Mutating a minibinder against a LexA repressor DNA-binding domain-containing protein

The target, from a Thermoplasmatales archaeon: MALSSRYHLSHNIRQTSLIAFGEEFPHLGKRQYEVLKCIRDLNHHGIYPTDREIAKYLGYADPNRVRPRRHELMQYGLITEAGKKICPVSGRLAITWKISSRILDKIDMILKMREEVRE

The starting binder, 68 residues long: QSAAERREDEYWRAAINLLLAMQDYKEAMASGASEREIRRAEREVERRLREFLRAKERYEEEDEDEDD

Modelled complex:
């Protein structure tokens, strides 16, 4: 069995490698980052946005510039549905979005990792 | 959803789980938790690290079934 080298992590190495493990964290694309940060910022002020609200905040005329990125962030487990509301942009009932409660205390660190490793 | 998309989703979820375990370990060390609690947190980091490395490897390897 040639797997034993994967188990040789000393206690000291693990402590000093904490930042290095963060550097192997998968990277958000630029548009994914913009959408995630927009949701985090609005949620911080008690606002749970629709796709159209996210688009408006980011300066996009078409919410289809947002929806694929929002879907990806949901599949990654970074955001979840918060509920529904009458969207102030469209006047129609639409799903609203929030940062997943699971990662709420870590969202700023996830976003900061993207800023530090931007291409 | 394609196999490549599922592997990317798993990679992200494993990365988040590892991140949370590493923070729990760091907080246990900083808070002066018992030696038993610190060792438990360390073992959880090791488990999540193995899961993360497997998910990352699968994400980076060519998939045998390209069913997209």
């Amino acid at each position: 069995m040639a797997l034993s080298s994967r188990y040789h992590l000393s206690h000291n190495i693990r402590q000093t490698s904490l930042i290095a493990f963060g550097e192997e964290f998968p990277h958000l694309g630029k548009r994914q980052y913009e959408v995630l940060k927009c949701i985090r910022d609005l949620n911080h002020h008690g606002i749970y946005p629709t796709d159209r609200e996210i688009a408006k905040y980011l300066g996009y005329a078409d919410p289809n510039r947002v929806r694929p990125r929002r879907h990806e962030l949901m599949q990654y487990g970074l955001i979840t549905e918060a509920g529904k509301k009458i969207c102030p942009v469209s006047g129609r009932l639409a799903i609203t979005w929030k940062i997943s409660s699971r990662i709420l205390d870590k969202i700023d660190m996830i976003l900061k990792m993207r800023e530090e490793v931007r291409e | 959803q394609s196999a490549a998309e599922r592997r990317e989703d798993e990679y992200w979820r494993a990365a988040i789980n590892l991140l949370l375990a590493m923070q729990d370990y760091k907080e246990a060390m900083a808070s002066g938790a018992s030696e038993r609690e610190i060792r438990r947190a360390e073992r959880e980091v090791e488990r999540r690290l193995r899961e993360f490395l497997r998910a990352k490897e699968r994400y980076e390897e060519e998939d045998e079934d390209e069913d997209d």

The target site combines helices and loops. It offers hydrophobic side chains such as I13, F21, F25, P26, L78 and I103, the polar groups of Q75 and Y76, acidic E24, and basic R102 and K106. Every structure and outcome here is computed, and none is measured. All mutations are in the binder, and each step modifies the running best, initially the starting design, which has no reliable placement on the target.

Step 1 is E46Y and L53V together, written E46->Y/L53->V, and the predicted effect is neutral. From helix 2, the new tyrosine only grazes target R14 and the valine target L9, apparently too little contact to matter. Neither is kept.

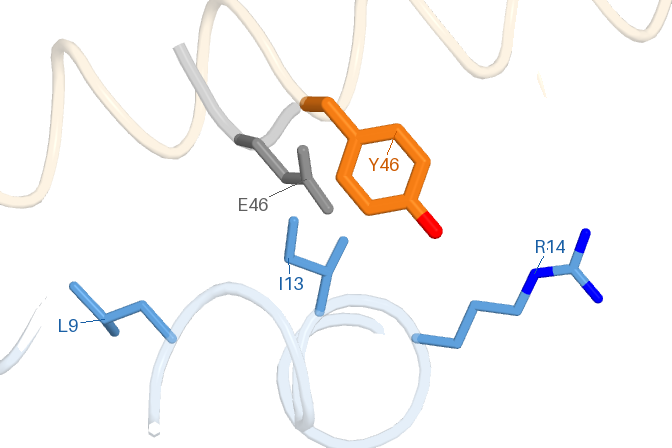
E46->Y near target L9, I13 and R14, with the old side chain gray, the new one orange and target residues blue. These views use one predicted model apiece and draw its polar contacts as dashes; the text follows the consensus of the predictions, so the two can differ.

Step 2, W12->V/K56->Y, comes out behind in the prediction. It removes a large aromatic ring from helix 1 and a charge from helix 2. Neither version docks convincingly, so contacts cannot explain the loss.

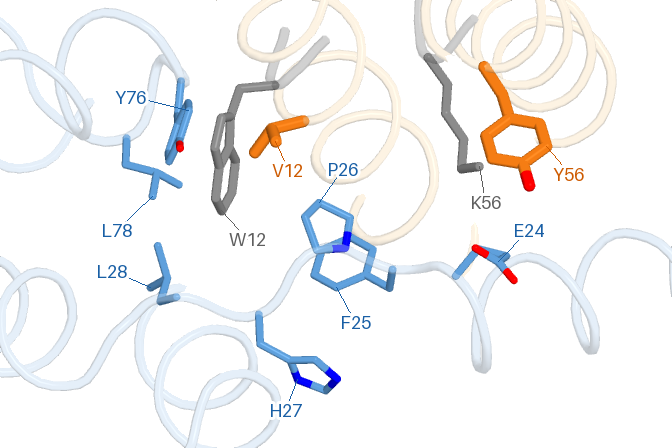
W12->V/K56->Y with target E24, F25, P26, Y76 and L78.

In step 3, I38->V leaves the prediction about level. The slightly smaller side chain in helix 2 finds no consistent partner on the target, and the starting design stays.

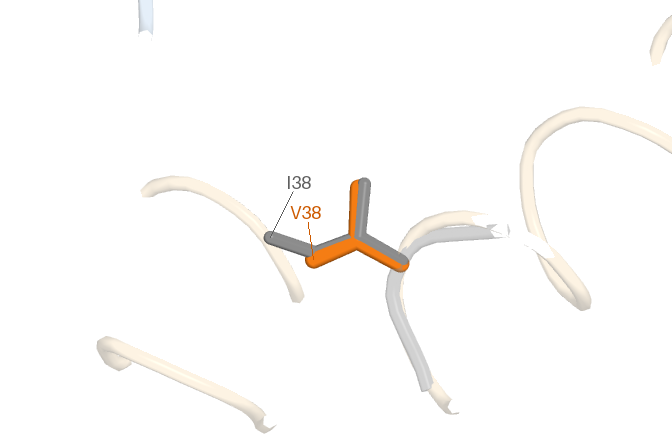
I38->V, with the old binder laid onto the new pose and no target residue close enough to draw.

Step 4 tries W12->V alone, and the predicted effect is negative. This mutation is therefore harmful even without K56->Y. There is no dependable pose to inspect, but valine plausibly offers too little surface to bury compared with tryptophan.

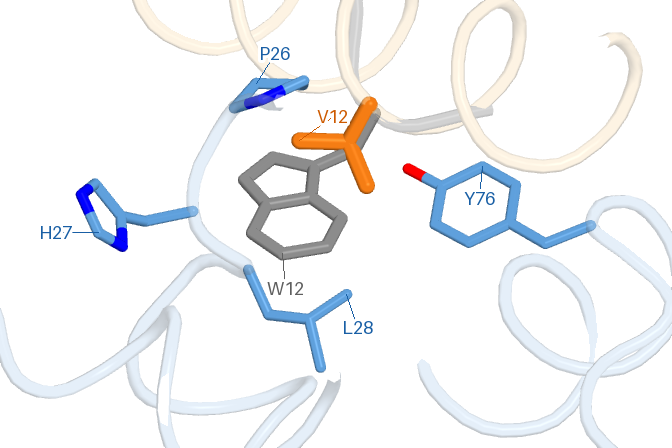
W12->V near target P26, H27, L28 and Y76, with the old binder laid onto the new pose.

With Y11->T/I16->A, step 5 falls behind in the prediction. Both helix 1 side chains shrink, which may cost packing surface, though the placement remains uncertain and the two effects cannot be separated.

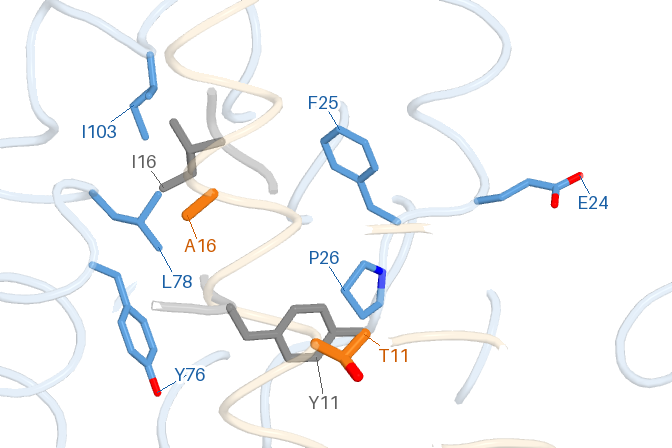
Y11->T/I16->A with target E24, F25, P26, L78 and I103.

Step 6 makes Y11->H, and the modelled interface improves. The binder now takes a defined position, with H11 against target P26. A compact ring may fit beside this proline better than tyrosine does, while the threonine of step 5 offered no ring at all. This becomes the running best.

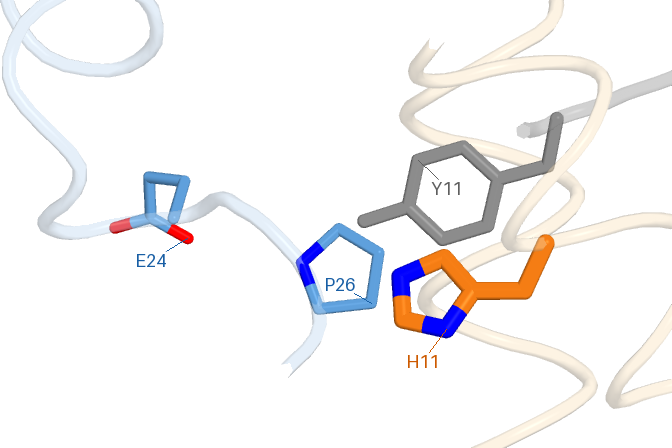
Y11->H beside target E24 and P26.

For step 7, R13->L/M29->V, the predicted effect is strongly negative. In helix 1, R13 had brushed target Q75 and Y76, and M29 had rested on target Y7. Afterwards the binder has no clear placement. Shorter, branched side chains may fail to reach those partners, but either mutation could be responsible.

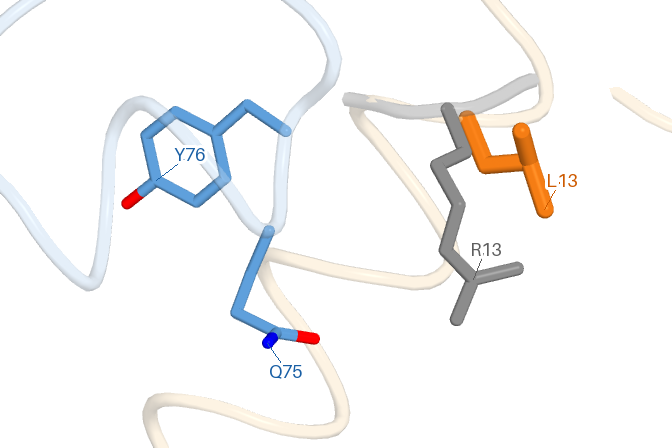
R13->L near target Q75 and Y76, with the variant laid onto the earlier design's pose.

Step 8, A15->F/E42->D, comes out far behind in the prediction. A15 had sat against target F25 and P26, whereas E42 only skimmed target R6, L9 and S10. Reliable docking is lost. My guess is that phenylalanine crowds a spot sized for a methyl group, although it is not tested alone.

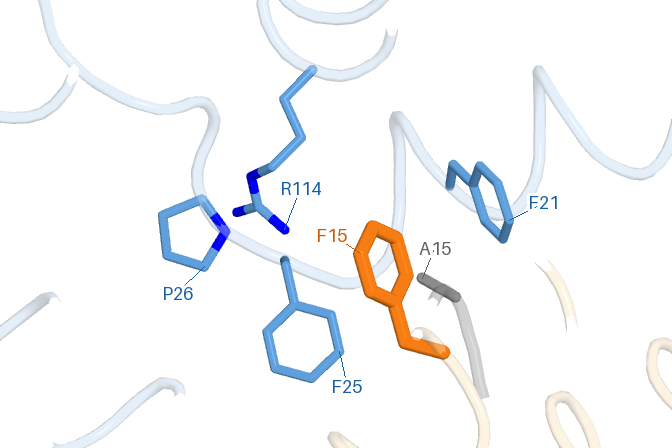
A15->F among target F21, F25, P26 and R114.

Step 9 is E42->Y, with essentially no predicted effect. Tyrosine leans on target L9, replacing glutamate's glancing contacts. That extra packing brings no evident benefit, so E42 stays.

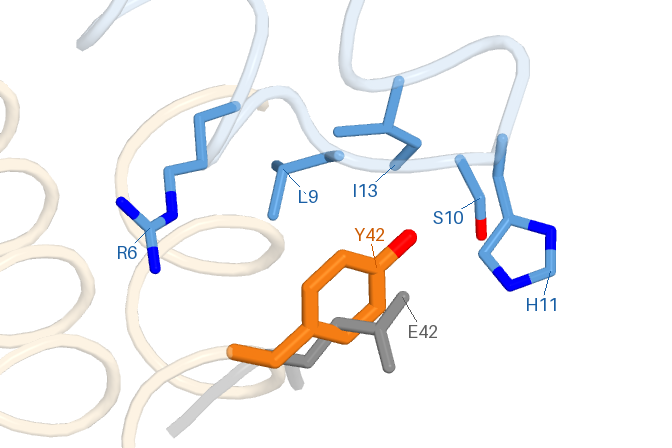
E42->Y with target R6, L9, S10 and I13.

In step 10, R39->H comes out even in the prediction. This helix 2 position gives up a faint contact with target L3, while binder D9 settles against target Y76 and binder L19 against target F25. The exchange yields no net gain and is not kept.

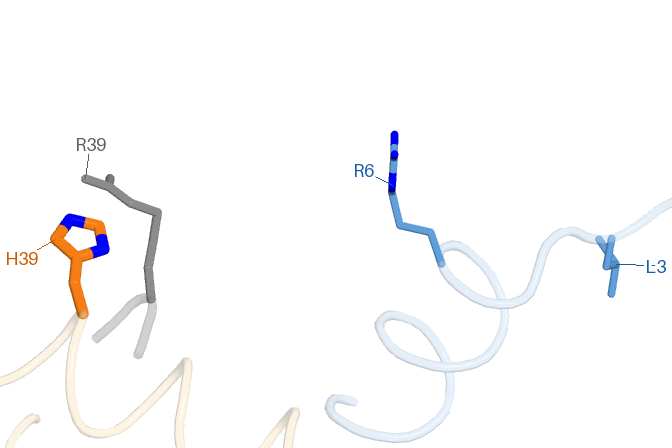
R39->H near target L3 and R6.

Step 11 introduces E42->M/E46->L, and the modelled interface deteriorates. E46 had hydrogen-bonded to target S10 and lain against target I13. Leucine cannot make that bond, which may be why the pose becomes uncertain, though methionine could contribute. The neutral replacement of E46 in step 1 came before there was a defined pose to lose.

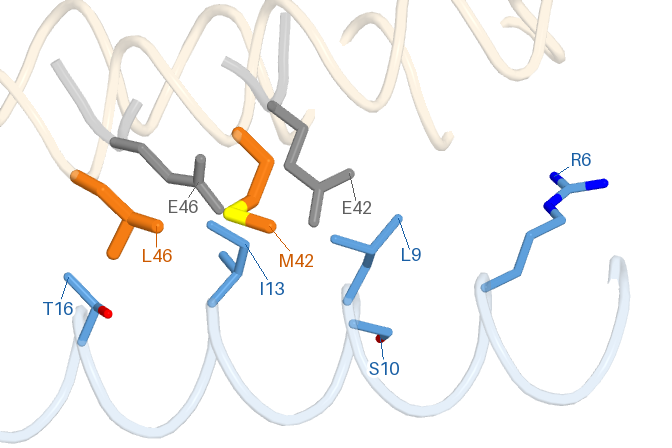
E42->M/E46->L with target R6, L9, S10 and I13.

Step 12, Q23->M/F52->A, has a large negative predicted effect. Q23 in helix 1 had hydrogen-bonded to target D105 and touched target K106, and F52 in helix 2 had rested against target E24. Removing a polar link and a broad ring together probably explains why the binder no longer docks reliably.

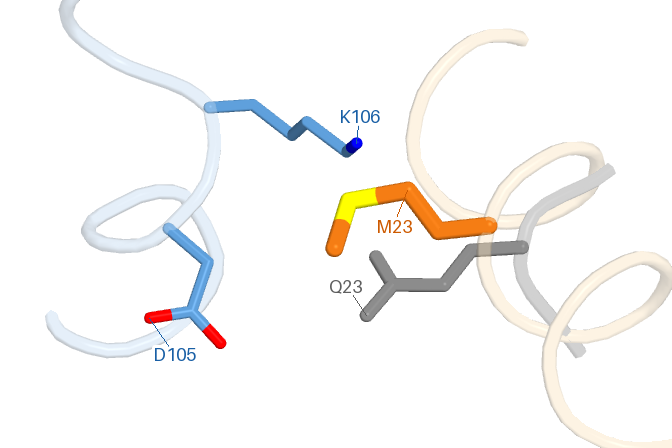
Q23->M beside target D105 and K106.

With W12->L/I16->E in step 13, the modelled interface deteriorates sharply. W12 had spanned target F25, P26, H27, L28, Y76 and L78, and I16 had met target F25, L78 and I103. No trustworthy pose remains. Leucine presumably covers less of this largely hydrophobic patch, while glutamate brings a charge that is costly to bury.

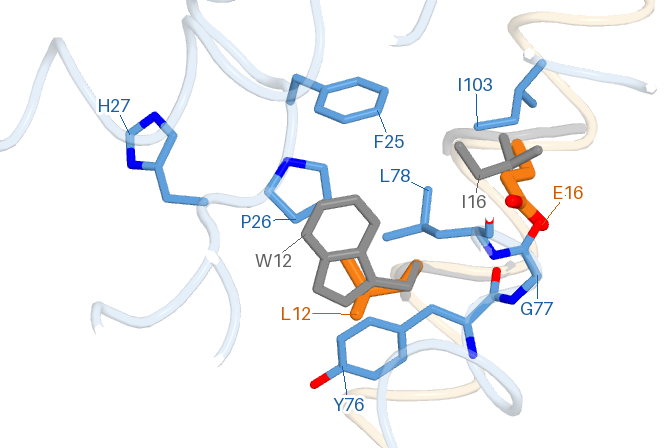
W12->L/I16->E near target F25, Y76, L78 and I103, with the variant laid onto the earlier design's pose.

Step 14, D9->S/L53->E, comes out ahead in the prediction. In helix 1, S9 sits against target Q75, where aspartate had only grazed Q75 and Y76. Position 53 has no lasting target contact before or after, and binder E46 loses its packing on target I13. A small neutral residue may approach more easily at 9, and glutamate may suit solvent at 53, but neither is isolated. Both join the running best.

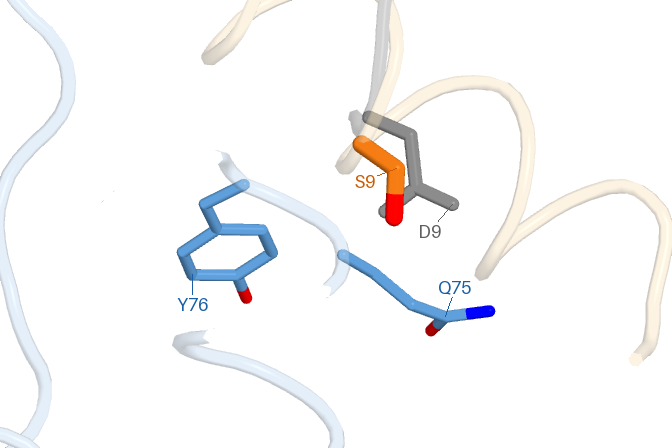
D9->S beside target Q75 and Y76.

Step 15 makes Q23->E/E35->N, and the predicted effect is positive. Q23, by now hydrogen-bonded to target K106, gives way to a glutamate lying against target K106 and M109. Position 35 in helix 2 has no stable partner either way. The binder shifts, losing the packing of its L19 on target K106 and its K56 on target E24. A negative charge may suit the nearby lysine, but no salt bridge appears there, so the contacts leave the gain partly unexplained. Both mutations are carried forward.

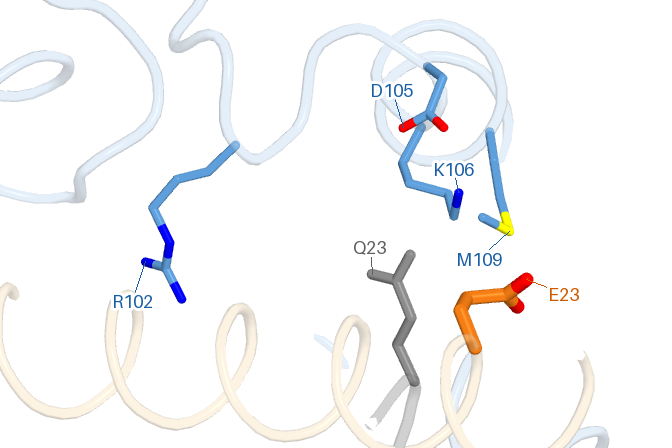
Q23->E with target R102, D105, K106 and M109.

In step 16, L20->M/K26->E lands far behind in the prediction. Along helix 1, position 20 keeps target I103 but trades target R102 for K106, and position 26 lets go of target L18. Binder L19 also loses target F25, and the salt bridge from binder K56 to target E24 becomes simple packing. The disturbance seems to spread to both helices, though its source is unresolved.

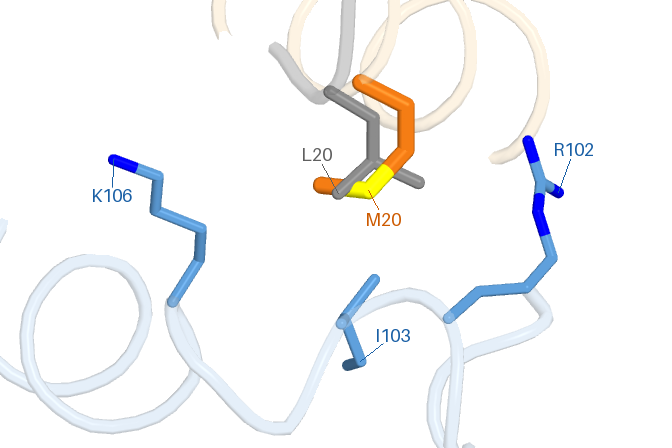
L20->M near target R102, I103 and K106.

Step 17 tries S9->R/I16->V, and the modelled interface deteriorates badly. Arginine reaches target Y76 as well as Q75, but valine only skims the patch where isoleucine had pressed on target G77 and L78. Hydrogen bonds from binder R13 to the target M74 backbone and from binder N17 to target R102 disappear, as does the K56 salt bridge. Less bulk at 16, more at 9, or both may unseat the helix.

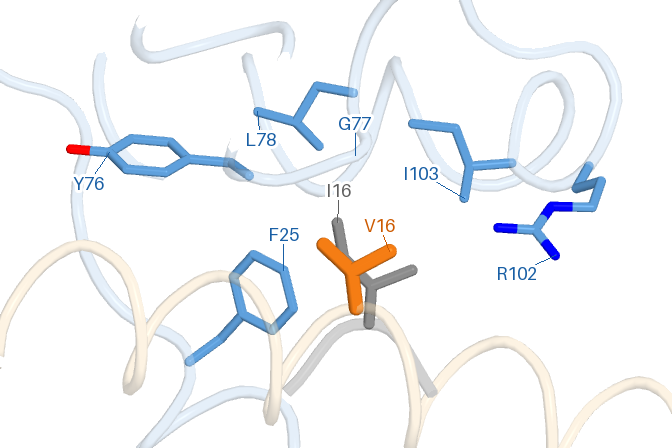
I16->V among target F25, Y76, G77, L78 and I103.

For step 18, L19->Q/E23->N, the predicted effect is heavily negative. L19 had nestled among target F21, F25 and I110, and E23 had reached target K106 and M109. The variant has no settled pose. A polar amide is probably a poor match for the hydrophobic cluster around 19, and asparagine may be too short at 23.

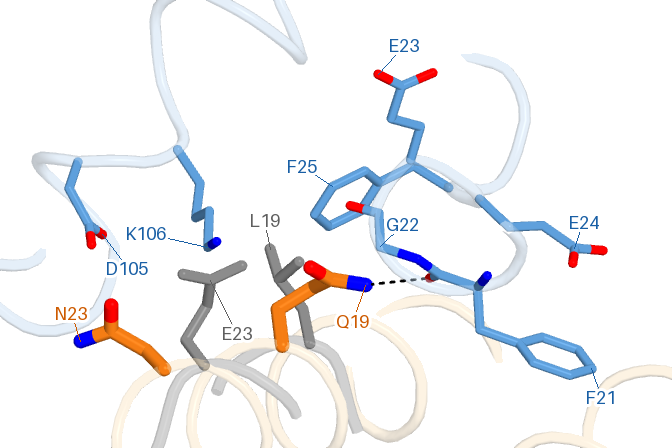
L19->Q/E23->N with target F21, F25, D105 and K106.

The overall best is the step 15 design, which carries D9->S/Y11->H/Q23->E/E35->N/L53->E and comes out far ahead of the start in the prediction, with a confidently modelled interface: QSAAERRESEHWRAAINLLLAMEDYKEAMASGASNREIRRAEREVERRLREFERAKERYEEEDEDEDD

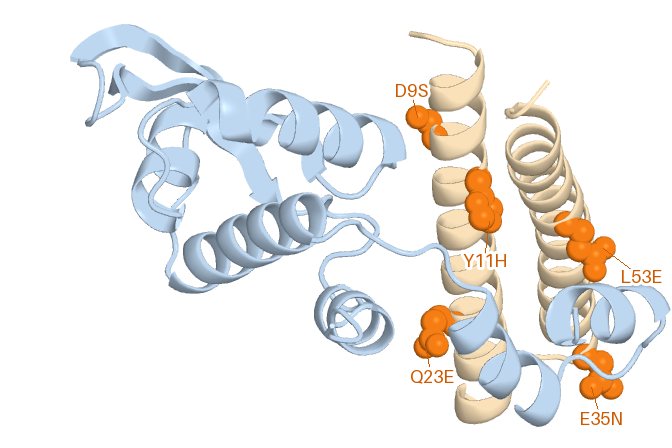
The whole final complex, with the target pale blue, the binder pale orange and side chains that differ from the start as orange spheres.

The predictions favor a binder that lays a hydrophobic face of helix 1 across target F21, F25, P26 and L78. That means a large aromatic at binder position 12 and a compact histidine at 11, both supported by single mutations. Paired mutations and contacts also suggest a small residue at 15, full-sized aliphatic side chains at 16, 19 and 20, serine at 9 and glutamate at 23.

Polar contacts frame this modelled core: binder E8 bonds to target Y76, binder R13 to the backbone of target M74 and Q75, and binder N17 to target R102. From helix 2, the favored design sets the ring of F52 against target L3, F21 and E24, and pairs K56 with target E24. Binder positions 38, 39 and 42 gain nothing from the single mutations tried. The predictions argue against shrinking W12 and, more tentatively, against bulk at 15, a shorter or charged residue at 16, polarity at 19, and stripping away the surrounding polar contacts.